The target is an Hcp1 family type VI secretion system effector from Betaproteobacteria.

Target sequence: MASGDMFLKIEGARMGPIKGEAQDTQHKDEIDIHSWTWGMQGNASATATAGGRTGGASQVSVSELIVSKSFDRASTALLVALRSNEQIKRAVLTARKAGGAKAVEFLVITMENARIRSVELSGTGGGDDPVREQVAISFQKIAIEYRGQESSGGGNAVSRFETDVTPNS

Starting minibinder sequence: HSGSFTAKQAAEIFELVLRIIERIEEGEKRGETLKDLEEDEELMNAIIELNRKLYGEDDEIDPKELIKQLRKLLQ

Co-folded model of the target and the binder:
Amino acid sequence: MASGDMFLKIEGARMGPIKGEAQDTQHKDEIDIHSWTWGMQGNASATATAGGRTGGASQVSVSELIVSKSFDRASTALLVALRSNEQIKRAVLTARKAGGAKAVEFLVITMENARIRSVELSGTGGGDDPVREQVAISFQKIAIEYRGQESSGGGNAVSRFETDVTPNS
Amino acid sequence: HSGSFTAKQAAEIFELVLRIIERIEEGEKRGETLKDLEEDEELMNAIIELNRKLYGEDDEIDPKELIKQLRKLLQ
């Protein structure tokens, strides 16, 4: 498979764009991403028995977005962003379907008012294997857009989900 | 390109970045000026080594500009 089916674009408020090594013409200098994980967990309202309920005490935990990537030139900037508590105006993760030259982006994840929460390196034996890096990203708002594709190659139904992570939640 | 760094290389790069950050933070605590930092040979050598490890013989990192940028970011 050619390099780069998923890309992450990060715009720091003070640092400007965080440059990776992607060479894709539509995503040049973005960060090549291997995988991502995000989710929400519903919590029982058991905590309400002790303190009562305060206006819509729906208990939902929104996770940080975790990406896996190879160690690349963006890794140093991401470490700086972590240490400086850089505000990220916007971070956009884009995924394309494997196995084609089509530019259909079936997944777009947009995070607003984000921060780098952790940077973790991992490796395997052998000494020459590329180092992997996991980056955790928190955010005030996340939006996920999914676009299905028909055999004709055109874009189809679009599903969109978004949620705010407010300071008091 | 992409995926070219070994575990040893990545560890050395991160150690250099953290050393540079810590030196600049220490200078800020002591009230050092940008010129004081630019005249610190150990700091300048660390930045030069960082550039070499990331970009080889290409001079992609300007040490004085990096110090200026990081000092601003780390306030």

All structures and mutational effects described here are computed predictions, not experimental measurements.

Round 1 applies Phe5Lys + Thr6Gln + Phe14Ile + Leu18Met to the starting binder, and predicted affinity decreases sharply. In the baseline, the loop residue Phe5 rests against target Phe71 and Asp72, while Phe14 in helix 1 sits among target Phe71, Ser75, Leu79, Val119 and Leu121. The variant cannot be placed reliably, but losing two aromatic rings from this largely nonpolar surface is a plausible cause.

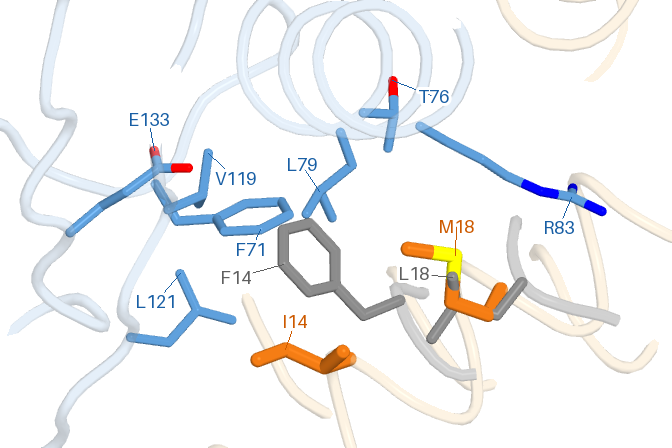
Phe14Ile and Leu18Met near target Phe71, Leu79 and Leu121, with old side chains in gray, new ones in orange and target residues in blue. The close-ups each come from a single predicted structure, whose polar contacts are dashed; the discussion ignores those that don't recur across predictions.

Round 2 introduces Ser2Asn + Ala11Ile + Phe14Tyr + Leu18Asn, and predicted binding is stronger. Tyr14 keeps most of the phenylalanine's packing and adds a hydrogen bond to target Glu133. One helical turn along, Asn18 trades contact with target Leu79 for a hydrogen bond to target Arg83, and binder Ile21 now reaches target Val80. Positions 2 and 11 make no lasting contact, so the new hydrogen bonds are the likelier explanation, though neither is tested alone. All four mutations enter the baseline.

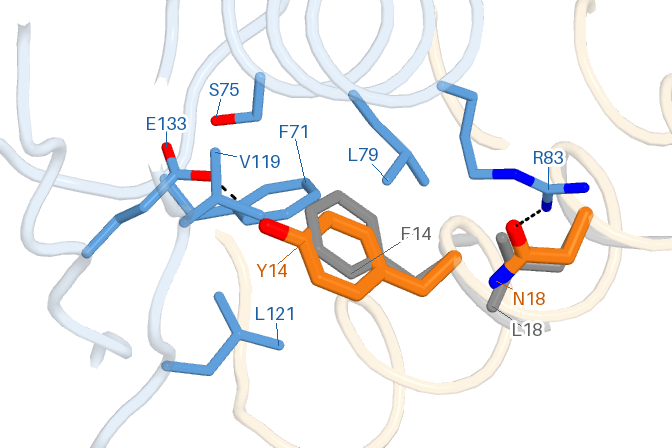
Phe14Tyr and Leu18Asn with target Phe71, Leu79, Arg83 and Glu133.

With Thr6Ser + Tyr14Leu + Lys72His in round 3, predicted affinity decreases. Leu14 still meets target Phe71, Leu79 and Leu121, but loses Val119 and cannot hydrogen-bond to Glu133, suggesting that hydrophobicity alone is not enough here. Ser6 also gives up the threonine's contact with target Asp128, which may contribute.

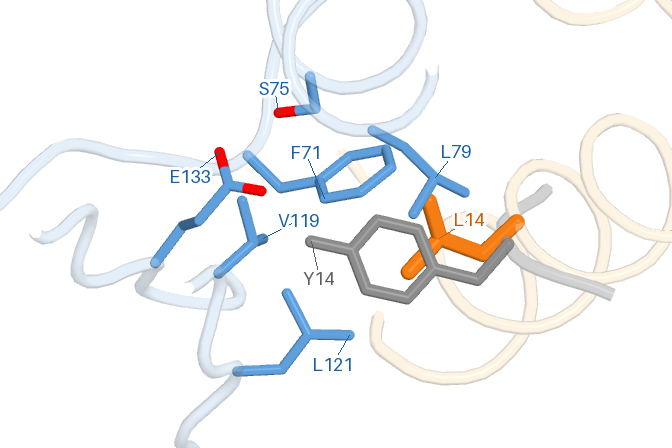
Tyr14Leu among target Phe71, Val119, Leu121 and Glu133.

In round 4, Ser4Pro + Gln9Glu + Ala46Leu increases predicted affinity. Pro4 lies against target Pro130, as the serine did, while Glu9 and Leu46 have no consistent partner on the target. Nearby, binder Ala7 gains contact with target Val131, and binder Ala10 with target Leu121. Proline restricts the backbone and may settle the loop leading into helix 1, although indirect effects of the other two mutations cannot be excluded. This variant becomes the baseline.

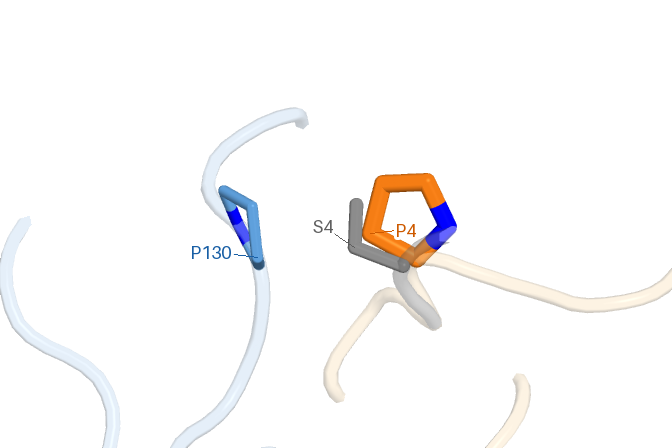
Ser4Pro beside target Pro130.

Round 5 tests Ala7Met + Ile13Val + Asn18Val + Glu25Leu, and predicted binding is much weaker. Met7 and Val13 retain their target partners, Val131 and Phe71. Val18 and Leu25, however, remove both the hydrogen bond and the salt bridge to target Arg83. Leaving that charge without its polar partners probably outweighs the new backbone hydrogen bonds that appear elsewhere.

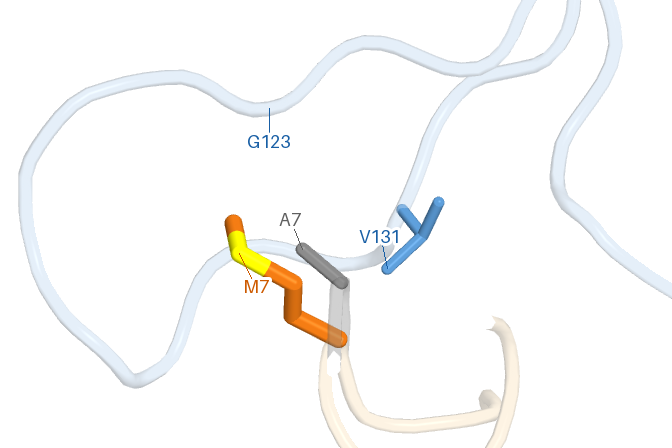
Ala7Met near target Gly123 and Val131.

Tyr14Trp + Asn18Asp + Ile21Leu, in round 6, brings a large decrease in predicted affinity. Trp14 covers the same nonpolar residues as tyrosine but lacks the hydrogen bond to target Glu133, and binder Ala10 parts from target Leu121. Asp18 forms a salt bridge with target Arg83, and Leu21 keeps the isoleucine's partners. A new salt bridge thus does not guarantee a net gain.

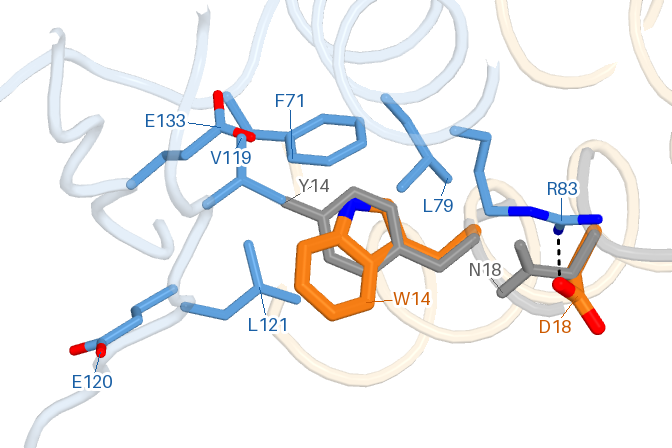
Tyr14Trp and Asn18Asp with target Phe71, Arg83, Leu121 and Glu133.

Round 7 combines Ala7Phe + Ile11Phe + Leu70Gly + Leu73Met, and predicted binding is far weaker. In helix 4, Gly70 has no side chain to cover target Val80. Met73 extends to target Val80 and Ser84, but binder Leu74 loses its own contact with that serine. In helix 1, Phe7 only grazes the target and Phe11 finds no stable partner. Lost packing and glycine's low helix propensity may both contribute.

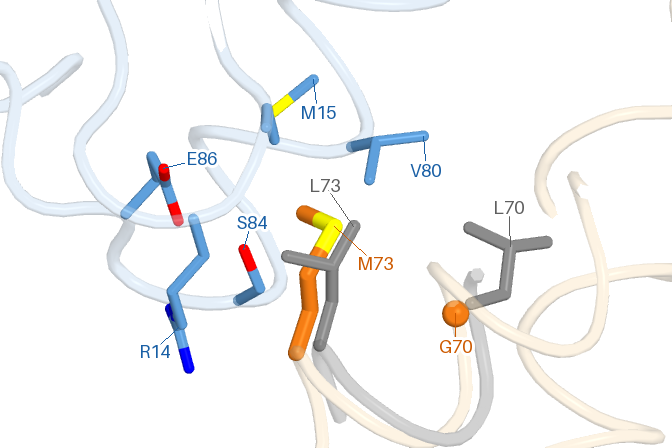
Leu73Met and Leu70Gly near target Arg14, Met15, Val80 and Ser84.

For Asn2Ser + Tyr14Trp + Asn18Asp in round 8, predicted affinity decreases. Ser2 gains a hydrogen bond to target Glu21, and Asp18 again pairs with target Arg83. These apparently fail to offset the lost bond to target Glu133 and the lost contact between binder Ala10 and target Leu121. The penalty is smaller than in round 6, which could reflect either Ser2 or the retained Ile21.

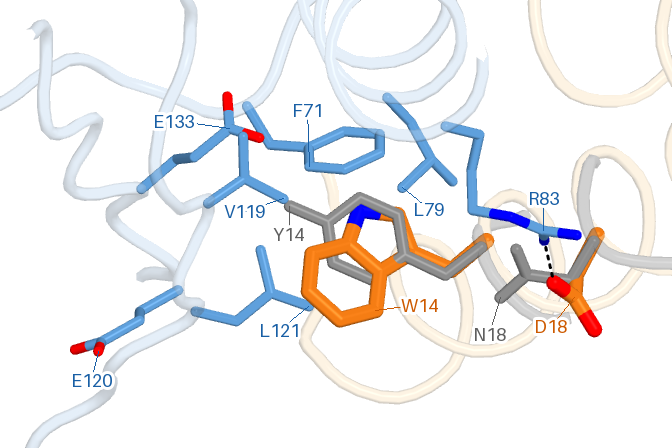
Tyr14Trp and Asn18Asp beside target Leu79, Arg83 and Glu133.

Round 9 makes Pro4Ser + Tyr14Trp + Asn18Asp + Asp36Glu, and predicted binding is much weaker. Positions 14 and 18 behave as in round 8, and Glu36 in helix 2 does not engage the target. Ser4 still touches target Pro130, but both alanine contacts gained in round 4 disappear. This fits a supporting role for the proline without proving one.

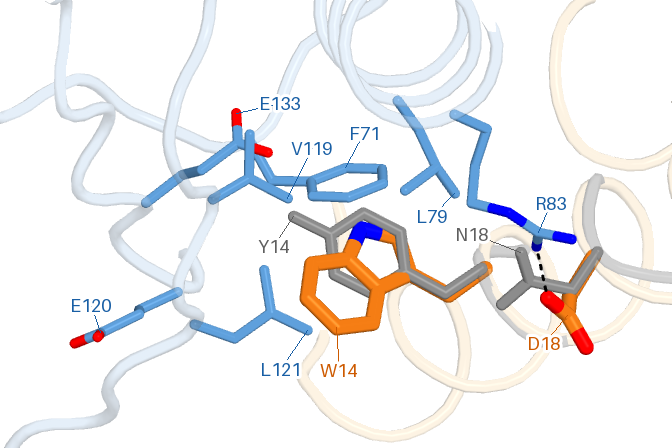
Tyr14Trp and Asn18Asp facing target Arg83, Val119, Leu121 and Glu133.

In round 10, Asn2Ser + Tyr14Trp + Ile24Val gives weaker predicted binding. Ser2 merely brushes target Glu21 and Val24 makes no regular contact, leaving tryptophan as the main suspect. The hydrogen bond to target Glu133 is again absent. Binder Ala7 and Ala10 lose target Val131 and Leu121 even with Pro4 present, so the larger ring may itself shift the start of helix 1.

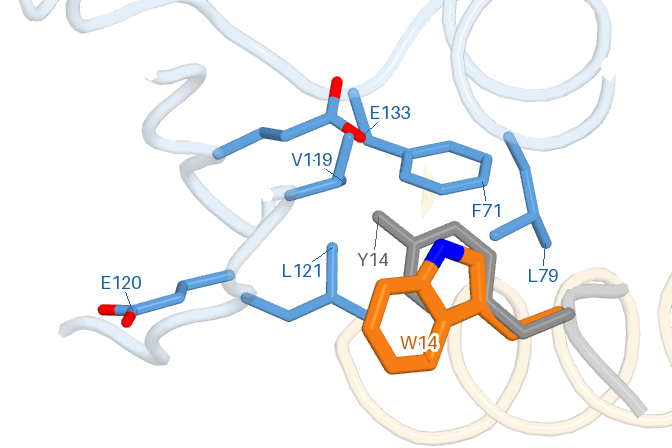
Tyr14Trp among target Phe71, Leu79, Leu121 and Glu133.

Round 11 brings Ala7Leu + Glu22Arg + Leu54Arg + Leu74Val, and predicted affinity decreases steeply. In helix 3, Arg54 hydrogen-bonds to target Thr76 and the backbone of target Arg73, but places its positive charge close to that arginine's own. The shorter Val74 no longer reaches target Ser84. Contacts at positions 7 and 22 are unchanged, yet binder Phe5 loses its backbone hydrogen bond with target Val131, and binder Val17 leaves target Thr76. Repulsion and disturbed packing probably act together.

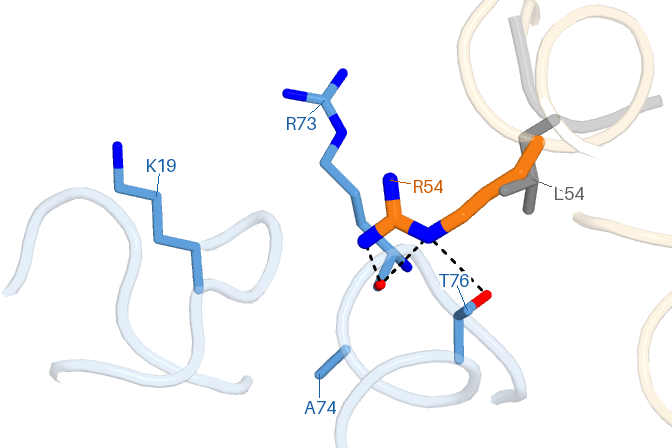
Leu54Arg near target Arg73 and Thr76.

With Ile21Leu + Glu28Tyr + Lys35Asp + Glu42Asp in round 12, predicted binding is weaker. Only position 21 contacts the target, and leucine meets target Val80 and Arg83 just as isoleucine does. The contacts do not explain this result.

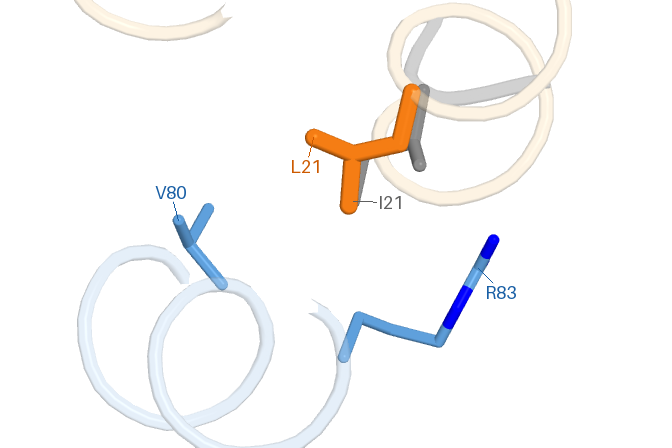
Ile21Leu against target Val80 and Arg83.

Tyr14Met + Gln69Tyr + Leu74His, in round 13, greatly decreases predicted affinity. No dependable model of the complex emerges, so any explanation rests on the baseline. Methionine offers neither the ring nor the hydroxyl of Tyr14, and histidine puts a more polar group where Leu74 leans on target Ser84.

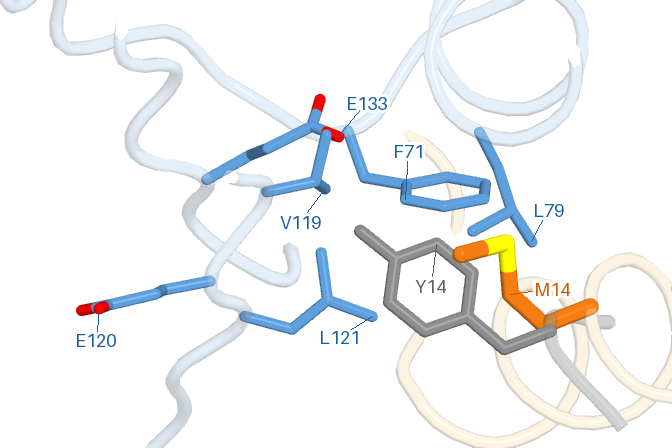
Tyr14Met with target Phe71, Val119, Leu121 and Glu133.

Round 14 tries Ile11Glu + Val17Ala + Leu73Lys, and predicted binding is far weaker. The variant's placement is uncertain. In the baseline, Val17 covers target Thr76 and Leu79, while Leu73 lies along target Arg14 and Met15. Alanine would fill less space, and lysine would bring a positive charge beside the target arginine, so either could be costly.

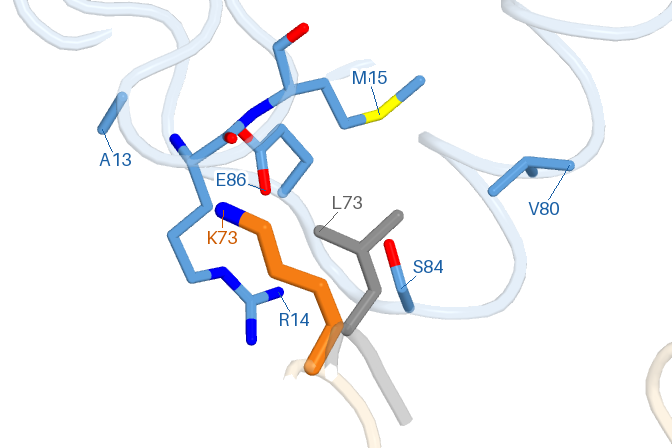
Leu73Lys, overlaid on the baseline's pose, near target Arg14, Met15 and Glu86.

In round 15, Thr6His + Ala10Val + Ile13Tyr produces a large decrease in predicted affinity. Again the binding mode is unresolved. Binder Ala10 and Ile13 both abut target Phe71 in the baseline, so enlarging them together may crowd a closely fitted surface.

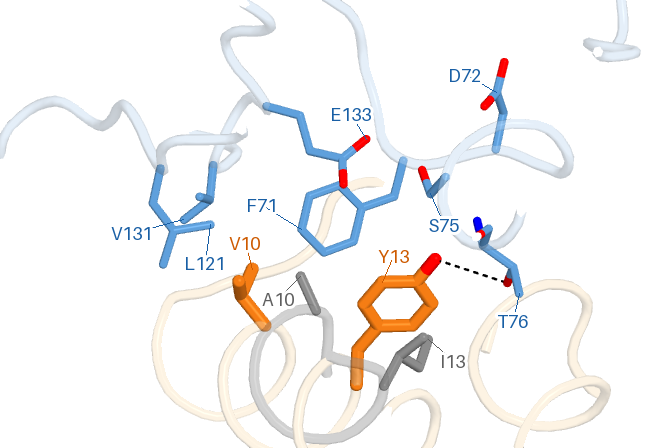
Ile13Tyr and Ala10Val around target Phe71, Leu121 and Val131.

The best design is the baseline set in round 4, whose predicted binding is much stronger than that of the starting binder. It carries Ser2Asn + Ser4Pro + Gln9Glu + Ala11Ile + Phe14Tyr + Leu18Asn + Ala46Leu.

Final sequence: HNGPFTAKEAIEIYELVNRIIERIEEGEKRGETLKDLEEDEELMNLIIELNRKLYGEDDEIDPKELIKQLRKLLQ

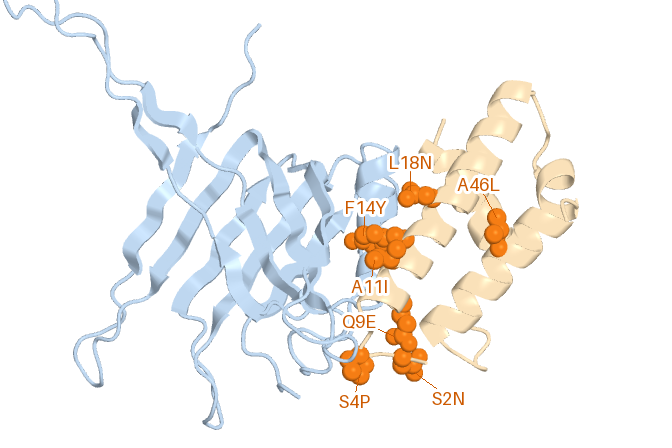
The final complex, with the target in pale blue, the binder in pale orange and side chains that differ from the start as orange spheres.

The predictions favor a binder that lays helix 1 across the target's nonpolar patch of Phe71, Leu79, Val119 and Leu121 while satisfying the charges beside it. Tyrosine suits binder position 14 best among the residues tried, probably because it both packs into the patch and bonds to target Glu133. Target Arg83 is best served by polar partners, here Asn18 and Glu25. Small alanines at binder positions 7 and 10, with branched Ile13, Val17 and Ile21, complete this face. In the preceding loop, Pro4 meets target Pro130, and Phe5 covers target Phe71 while pairing its backbone with target Val131. Binder Leu54, Leu70, Leu73 and Leu74 extend the packing over target Thr76, Val80, Met15 and Ser84.

Because the mutations come in groups, the cautions are inferences. The predictions disfavor replacing binder Tyr14 with tryptophan or a nonaromatic residue, making positions 18 and 25 both nonpolar, adding bulk at positions 7, 10 and 13, shortening the interface leucines, and placing positive charges beside target Arg14 or Arg73.